Side-chain changes in a nanobody against a CRM domain-containing protein

The target is a CRM domain-containing protein from Pseudomonadota: MYTQSGSERHALRSRAHGLKPVVIIGTKGLTPEVVKAIDEALAHHQLIKVKLPPAAEREEDLIEQIADQLKAETVQTVGRIAVLYRPKPEENKR

The starting nanobody, numbered sequentially rather than by an antibody scheme, is: QVQLQESGGGLVQAGGSLRLSCAASGSDGPFFLMGWYRQAPGKQREFVAISLNGLTHYAGSVKGRFTISRDNAKNTVYLQMNSLEPEDTAVYYCNVYEDRTLYWGQGTQVTVSA

Computed backbone of the complex, before any changes:
């Protein structure tokens, strides 16, 4: 079904343009509360923006690692904004 | 329901080491998120460390001195604390995240004397 994943990512980036960050990773960094907030936002909105910590954090793949553990895809990262996507389970097709 | 039991706290002289353990029960695990917080007298609870499977992250005040690790077969998270300072004195709490719920332990006292 997904021989055109590049086209799907482009559509997700377009949808993300109008979004505001729903979770901010602050100076305290990646806390359990922040992880919970990201997980809940993905469950509710599926496509979200997360604001990354200030430049003190050197791990450029931090958000990608978090997304992988939450079974989400990192659609893009621009500056301090990461766009994450996790589709709903198919159970909602009623 | 997840229940958490911390152990390994105690009294230690500055420069010393302690290893905390936190065993989770009431779920088969493994938990993708396990972590540690601490609360000193008169202060707010403070983040210490988190283990998200292969990812670890530390508060700046403990980086390089503390190491979080886990044993998924035992549903247990550990905190190795080296080069302890009196400022590390606190009750240390473990936590896990499961089914969109954060679970907290009752805490274990760590006291570092000068």
């Amino acid at each position: 079904m997904y021989t055109q994943s590049g086209s799907e990512r482009h559509a997700l980036r377009s949808r993300a343009h109008g979004l505001k960050p729903v979770v901010i990773i602050g100076t305290k960094g990646l806390t359990p509360e922040v992880v919970k907030a990201i997980d809940e936002a993905l469950a509710h909105h599926q496509l979200i923006k997360v604001k990354l910590p200030p430049a003190a954090e050197r791990e450029e793949d931090l958000i990608e690692q978090i997304a992988d553990q939450l079974k989400a895809e990192t659609v893009q990262t621009v500056g301090r904004i990461a766009v994450l996507y996790r589709p709903k389970p198919e159970e909602n097709k009623r | 329901q997840v229940q958490l039991q911390e152990s390994g706290g105690g009294l230690v002289q500055a420069g010393g080491s302690l290893r905390l353990s936190c065993a989770a029960s009431g779920s088969d695990g493994p938990f993708f998120l396990m972590g540690w917080y601490r609360q000193a007298p008169g202060k707010q609870r403070e983040f210490v460390a988190i283990s998200l499977n292969g990812l670890t992250h530390y508060a700046g005040s403990v980086k390089g001195r503390f190491t979080i690790s886990r044993d998924n077969a035992k549903n247990t998270v550990y905190l190795q604390m080296n080069s302890l300072e009196p400022e590390d004195t606190a009750v240390y709490y473990c936590n896990v995240y499961e089914d969109r719920t954060l679970y907290w332990g009752q805490g274990t006292q760590v006291t570092v004397s000068a």

All structures and binding outcomes described here are computed predictions, and none has been measured.

The first variant, I50L, is predicted to bind more tightly than the starting design. In the binder's CDR2, Ile50 rests against the target's Pro32, whereas leucine also reaches Leu30 and Thr31. Moving the side-chain branch outward probably suits this stretch of the target. Elsewhere, binder Leu55 picks up target Ile66, and binder Lys63 forms a salt bridge with target Glu59. This variant becomes the parent sequence.

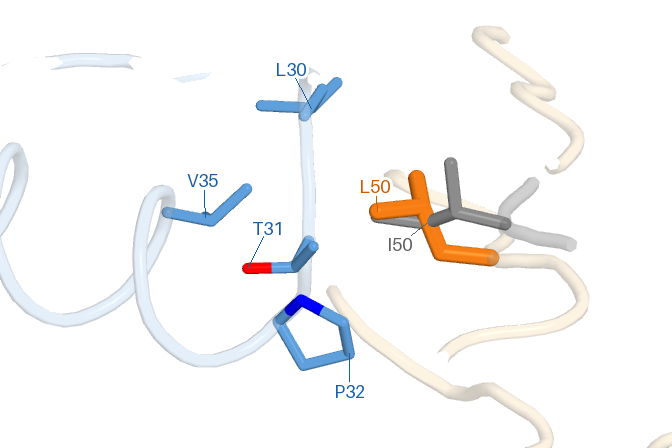
I50L, with the old side chain in gray, the new one in orange, and target residues Leu30, Thr31, Pro32 and Val35 in blue. Only one of the repeated predictions is pictured each time, with dashes for its possible hydrogen bonds; the discussion ignores those that don't recur across predictions.

L52K+L55M is predicted to weaken binding greatly. In the parent's CDR2, Leu52 lies against target Val35 and Gln69, and Leu55 against target Gln65 and Ile66. The variant cannot be placed reliably, so its contacts are unknown. Burying a lysine's charge beside a valine is a plausible cost, but the changes are not separated, and neither is kept.

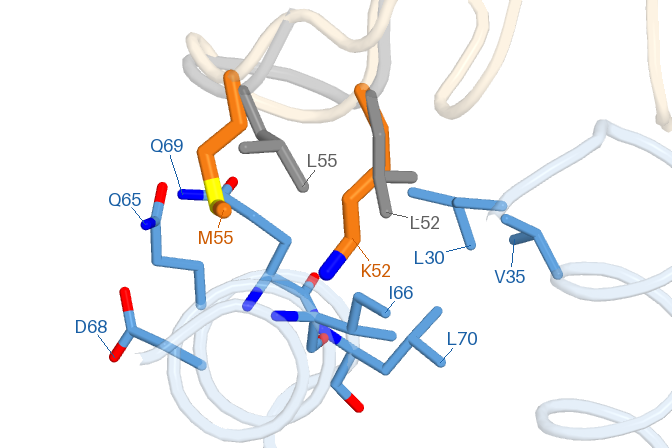
L52K+L55M laid onto the parent's pose, near target Val35, Gln65, Ile66 and Gln69.

L55T alone makes the nanobody far less likely to bind, by the model, and is dropped. Again no dependable complex emerges. Threonine is shorter and more polar than leucine, and probably cannot replace its packing against target Gln65 and Ile66.

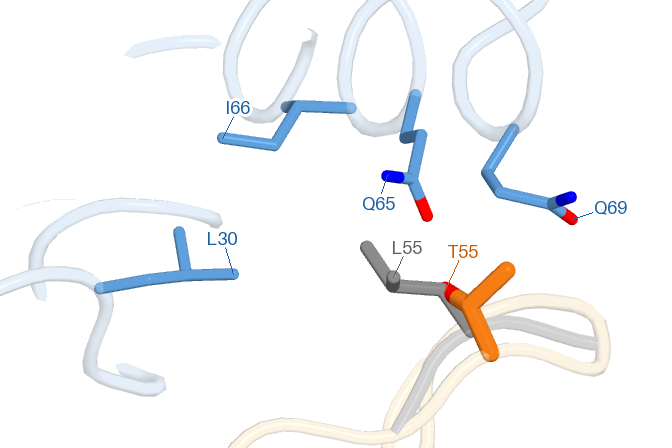
L55T laid onto the parent's pose, with target Leu30, Gln65, Ile66 and Gln69.

With L52F+T101L, predicted binding is much weaker. The changes replace the leucine facing target Val35 and Gln69 and a CDR3 threonine that only grazes target Lys36. The resulting pose is too uncertain for contacts to show which is responsible, and the parent sequence stands.

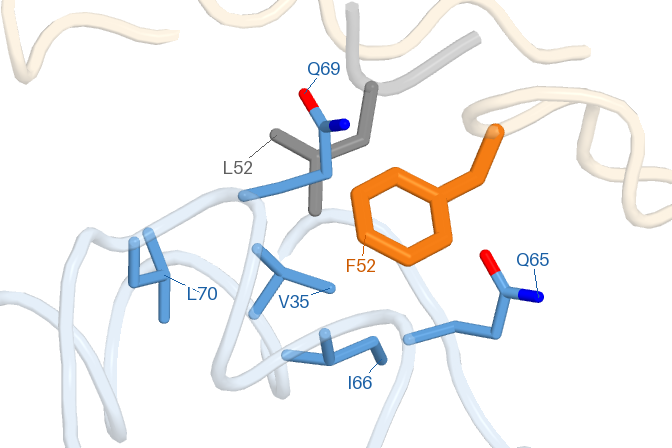
L52F beside target Val35, Gln65, Ile66, Gln69 and Leu70.

L52F+H57N is predicted to strengthen binding. Binder Phe52 keeps the leucine's contacts with target Val35 and Gln69 and extends to Leu30, Gln65 and Ile66, apparently filling a largely nonpolar patch between helices. Binder His57 leaned on target Leu30, while Asn57 hydrogen-bonds to the backbone of Lys28 and Leu30, a natural role for a small amide beside a loop. Neither change can be credited alone, but phenylalanine is evidently acceptable here, so the preceding loss may reflect Leu101 or a poor pairing of Phe52 with His57. Both changes enter the parent sequence.

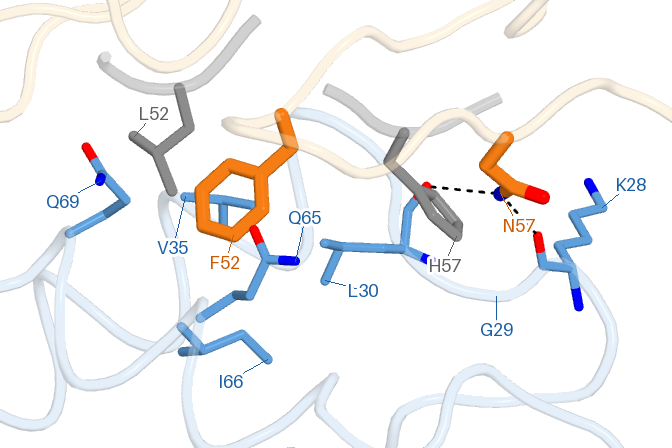
L52F+H57N among target Lys28, Leu30, Val35, Gln65, Ile66 and Gln69.

The R100Y variant is predicted to bind more tightly and is carried forward. In CDR3, Arg100 engaged target Lys36 through its backbone. Tyr100 puts the side chain to work, lying along target Asp39, Glu40 and Ala43 and hydrogen-bonding to Arg86. The gain probably comes from covering this helix with a ring. It may also help to remove a positive charge that, in the starting design, sat near target Arg86.

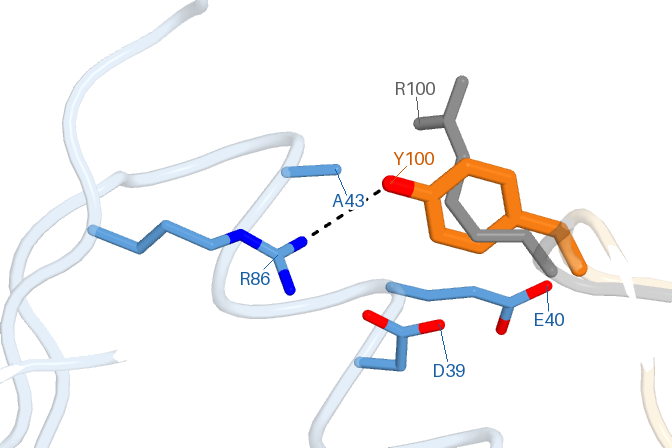
R100Y with target Asp39, Glu40, Ala43 and Arg86.

N53G+G54R makes binding more likely, by the model. Binder Asn53 rested on target Gln69, which Gly53 hardly reaches. Next door in CDR2, Gly54 only brushed target Gln65, whereas Arg54 packs against it, makes a backbone hydrogen bond to it and forms a salt bridge with target Asp61. The benefit could lie in these contacts, in a turn eased by moving the glycine, or in both. The pair joins the parent sequence.

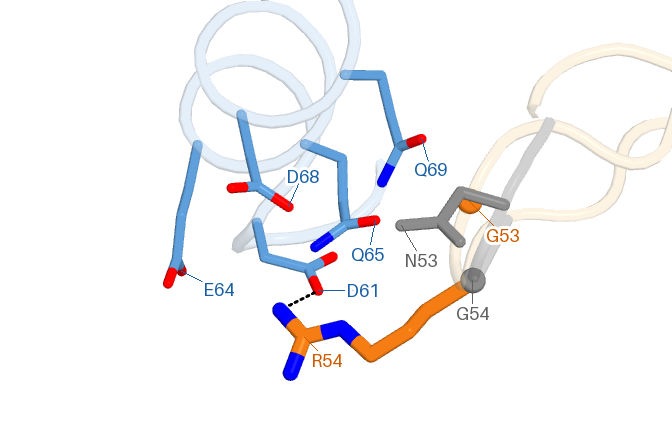
N53G+G54R facing target Asp61, Glu64, Gln65, Asp68 and Gln69.

F32Y+G53P is predicted to weaken binding sharply and is not retained. In CDR1, Phe32 touches target Gln69 and Leu70, but Tyr32 keeps only Gln69. Binder Pro53 gains contact with that same glutamine, and binder Leu102 with target Glu33, so the contacts hardly account for so large a loss. Proline may strain the CDR2 turn, or the tyrosine hydroxyl may sit poorly near target Leu70.

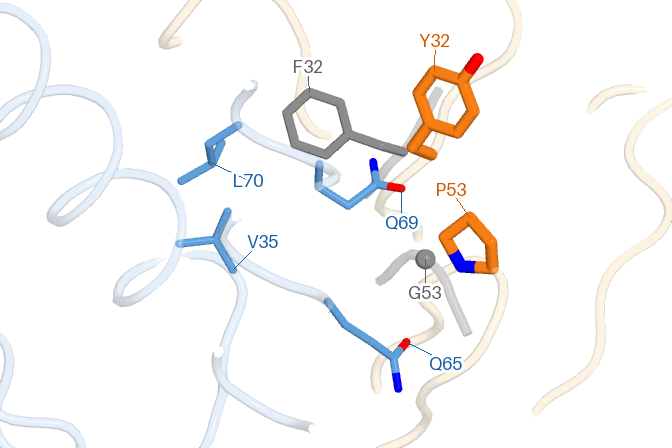
F32Y+G53P with target Val35, Gln65, Gln69 and Leu70.

The L55I+T101P variant is predicted to bind more weakly, leaving the parent in place. Binder Leu55 now lies against target Glu59, Leu62 and Gln65, and isoleucine trades Glu59 for Leu30. Pro101 loses the threonine's faint touch on target Lys36. Its neighbor Tyr100 gives up packing on target Asp39 and Ala43 and a backbone hydrogen bond to Lys36, while binder Asp99 comes near the like-charged Asp39. This suggests that proline distorts CDR3, although isoleucine may share the cost.

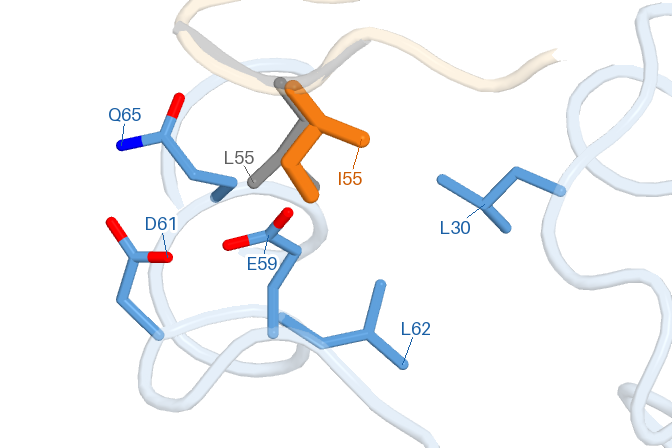
L55I near target Leu30, Glu59, Asp61, Leu62 and Gln65.

By the model, Y97Q is far less likely to bind, and it is set aside. In CDR3, Tyr97 packs against target Lys36 and Asp39 and hydrogen-bonds to the aspartate. Glutamine preserves that bond and the lysine contact but loses the packing on Asp39, and binder Tyr100 loses its backbone bond to Lys36. The ring therefore seems to matter, both as a surface and as support for the loop.

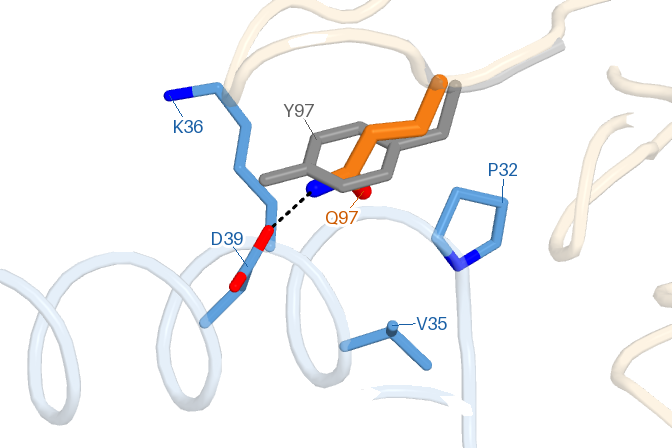
Y97Q beside target Pro32, Val35, Lys36 and Asp39.

N95Y leaves predicted binding about the same. Asn95, in CDR3, scarcely meets target Pro32. Tyrosine settles against it, but the binder's framework Tyr37 stops packing on target Glu33. One contact may simply offset the other, and the parent keeps asparagine.

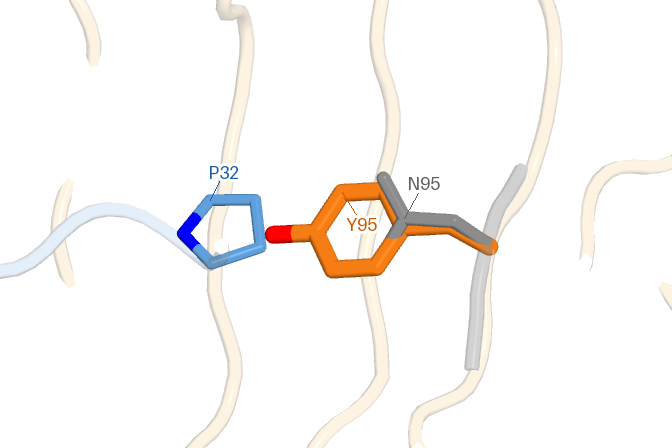
N95Y next to target Pro32.

F32V+L33V is predicted to bind about as tightly as the parent and is not adopted. In CDR1, Val32 largely withdraws from target Gln69 and Leu70, while Val33 keeps the leucine's contacts with target Pro32 and Val35. Binder Asn95 also gains packing on Pro32. The ring at binder position 32 appears dispensable, at least in this combination.

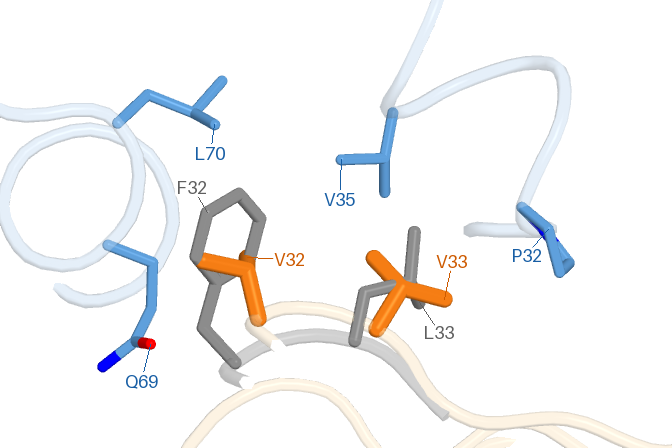
F32V+L33V with target Pro32, Val35, Gln69 and Leu70.

With R54K, predicted binding is essentially unchanged, and arginine stays. Lysine retains the packing and backbone hydrogen bond with target Gln65 but lacks the salt bridge to Asp61. That bridge is thus unlikely to be the main source of the earlier gain from N53G+G54R.

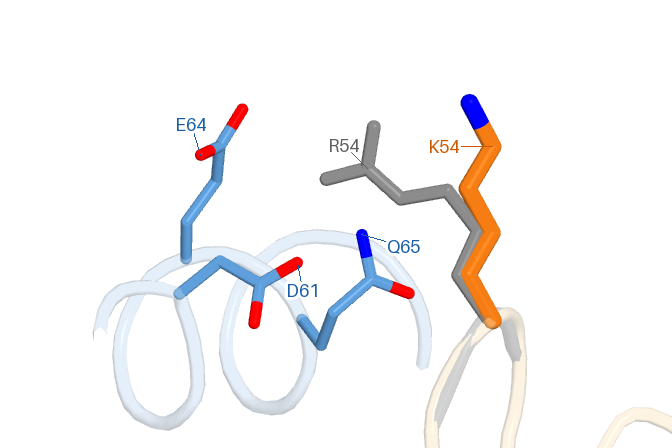
R54K facing target Asp61, Glu64 and Gln65.

G53L+R54T is predicted to bind much more weakly and is discarded. Leu53 adds packing on target Gln69. Thr54 still hydrogen-bonds to target Gln65, but without the arginine's packing, backbone bond or salt bridge, and binder Tyr100 loses its backbone bond to target Lys36. Both variants that replace Gly53 fare badly, which hints that the turn prefers glycine, though each carries a second change.

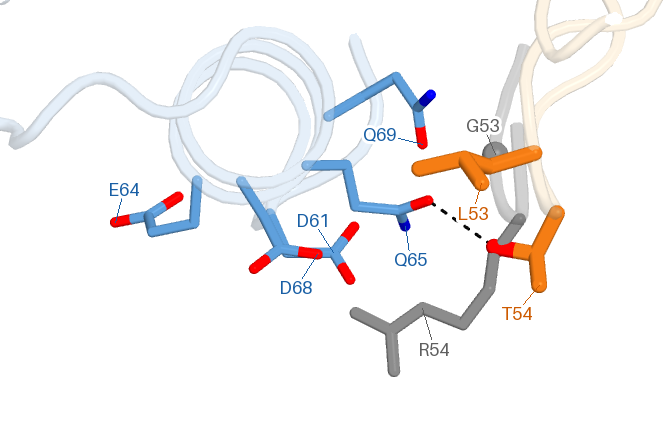
G53L+R54T near target Asp61, Glu64, Gln65, Asp68 and Gln69.

L102P is predicted to weaken binding severely, so the parent keeps leucine. Leu102, in CDR3, sits against target Pro32 and Lys36, while proline makes no lasting contact. Binder Tyr97 also loses its hold on target Asp39, and Tyr100 leaves target Ala43. New contacts, including a hydrogen bond from Tyr100 to Asp39, do not compensate. Proline probably both removes a nonpolar support and reshapes the loop.

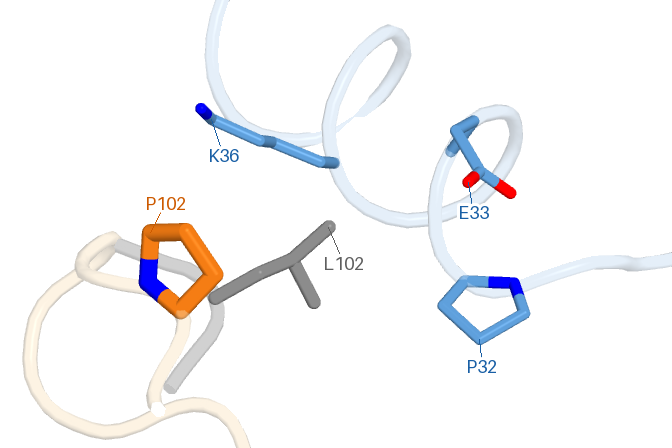
L102P with target Pro32, Glu33 and Lys36.

F52H leaves the nanobody far less likely to bind, by the model, and is not kept. Phe52 spans target Leu30, Val35, Gln65, Ile66 and Gln69, but with histidine no reliable arrangement is found. Since leucine is tolerated here, the position seems to need nonpolar character more than a ring as such.

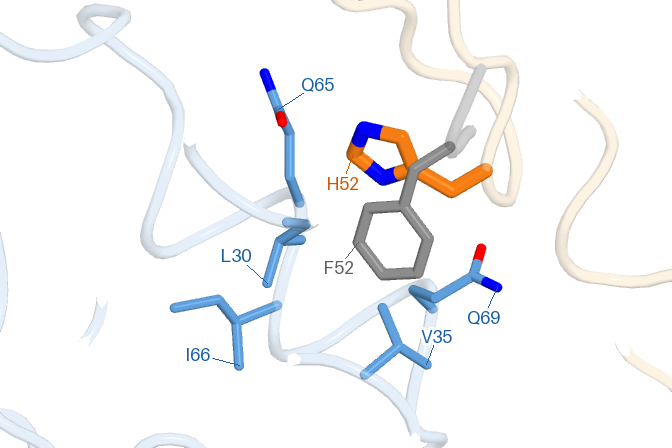
F52H among target Leu30, Val35, Gln65, Ile66 and Gln69.

The best design overall carries I50L+L52F+N53G+G54R+H57N+R100Y. It has a confidently modelled interface and is predicted to bind far more tightly than the starting nanobody.

Its sequence is: QVQLQESGGGLVQAGGSLRLSCAASGSDGPFFLMGWYRQAPGKQREFVALSFGRLTNYAGSVKGRFTISRDNAKNTVYLQMNSLEPEDTAVYYCNVYEDYTLYWGQGTQVTVSA

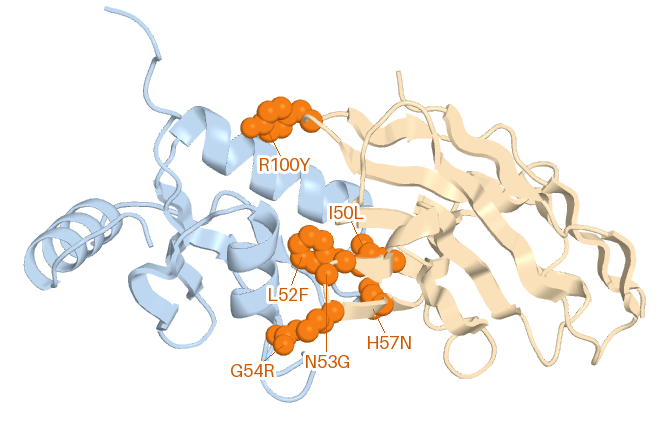
The whole final complex, with the target in pale blue, the binder in pale orange, and side chains that differ from the start as orange spheres.

Against this target, the predictions favor a nonpolar CDR2 core with polar edges. Binder Leu50 covers target Leu30 through Pro32, Phe52 fills the patch around target Val35 and Ile66, and Leu55 reaches target Leu62 and Gln65. Around them, the favored combination has Asn57 bonding to the target's loop backbone, glycine at 53, and a long side chain, arginine or lysine, at 54. In CDR3, the predictions favor tyrosines at 97 and 100 along the helix bearing target Lys36 and Asp39, supported by Leu102. Framework Tyr37 and Phe47 also flank target Pro32, though neither is varied, and binder positions 32, 33 and 95 allow some latitude.

The predictions argue against polar replacements at binder positions 52 and 55, losing the ring at 97, and proline at 102. With less certainty, because they come paired with other changes, they also discourage leucine or proline at binder positions 53 and 101.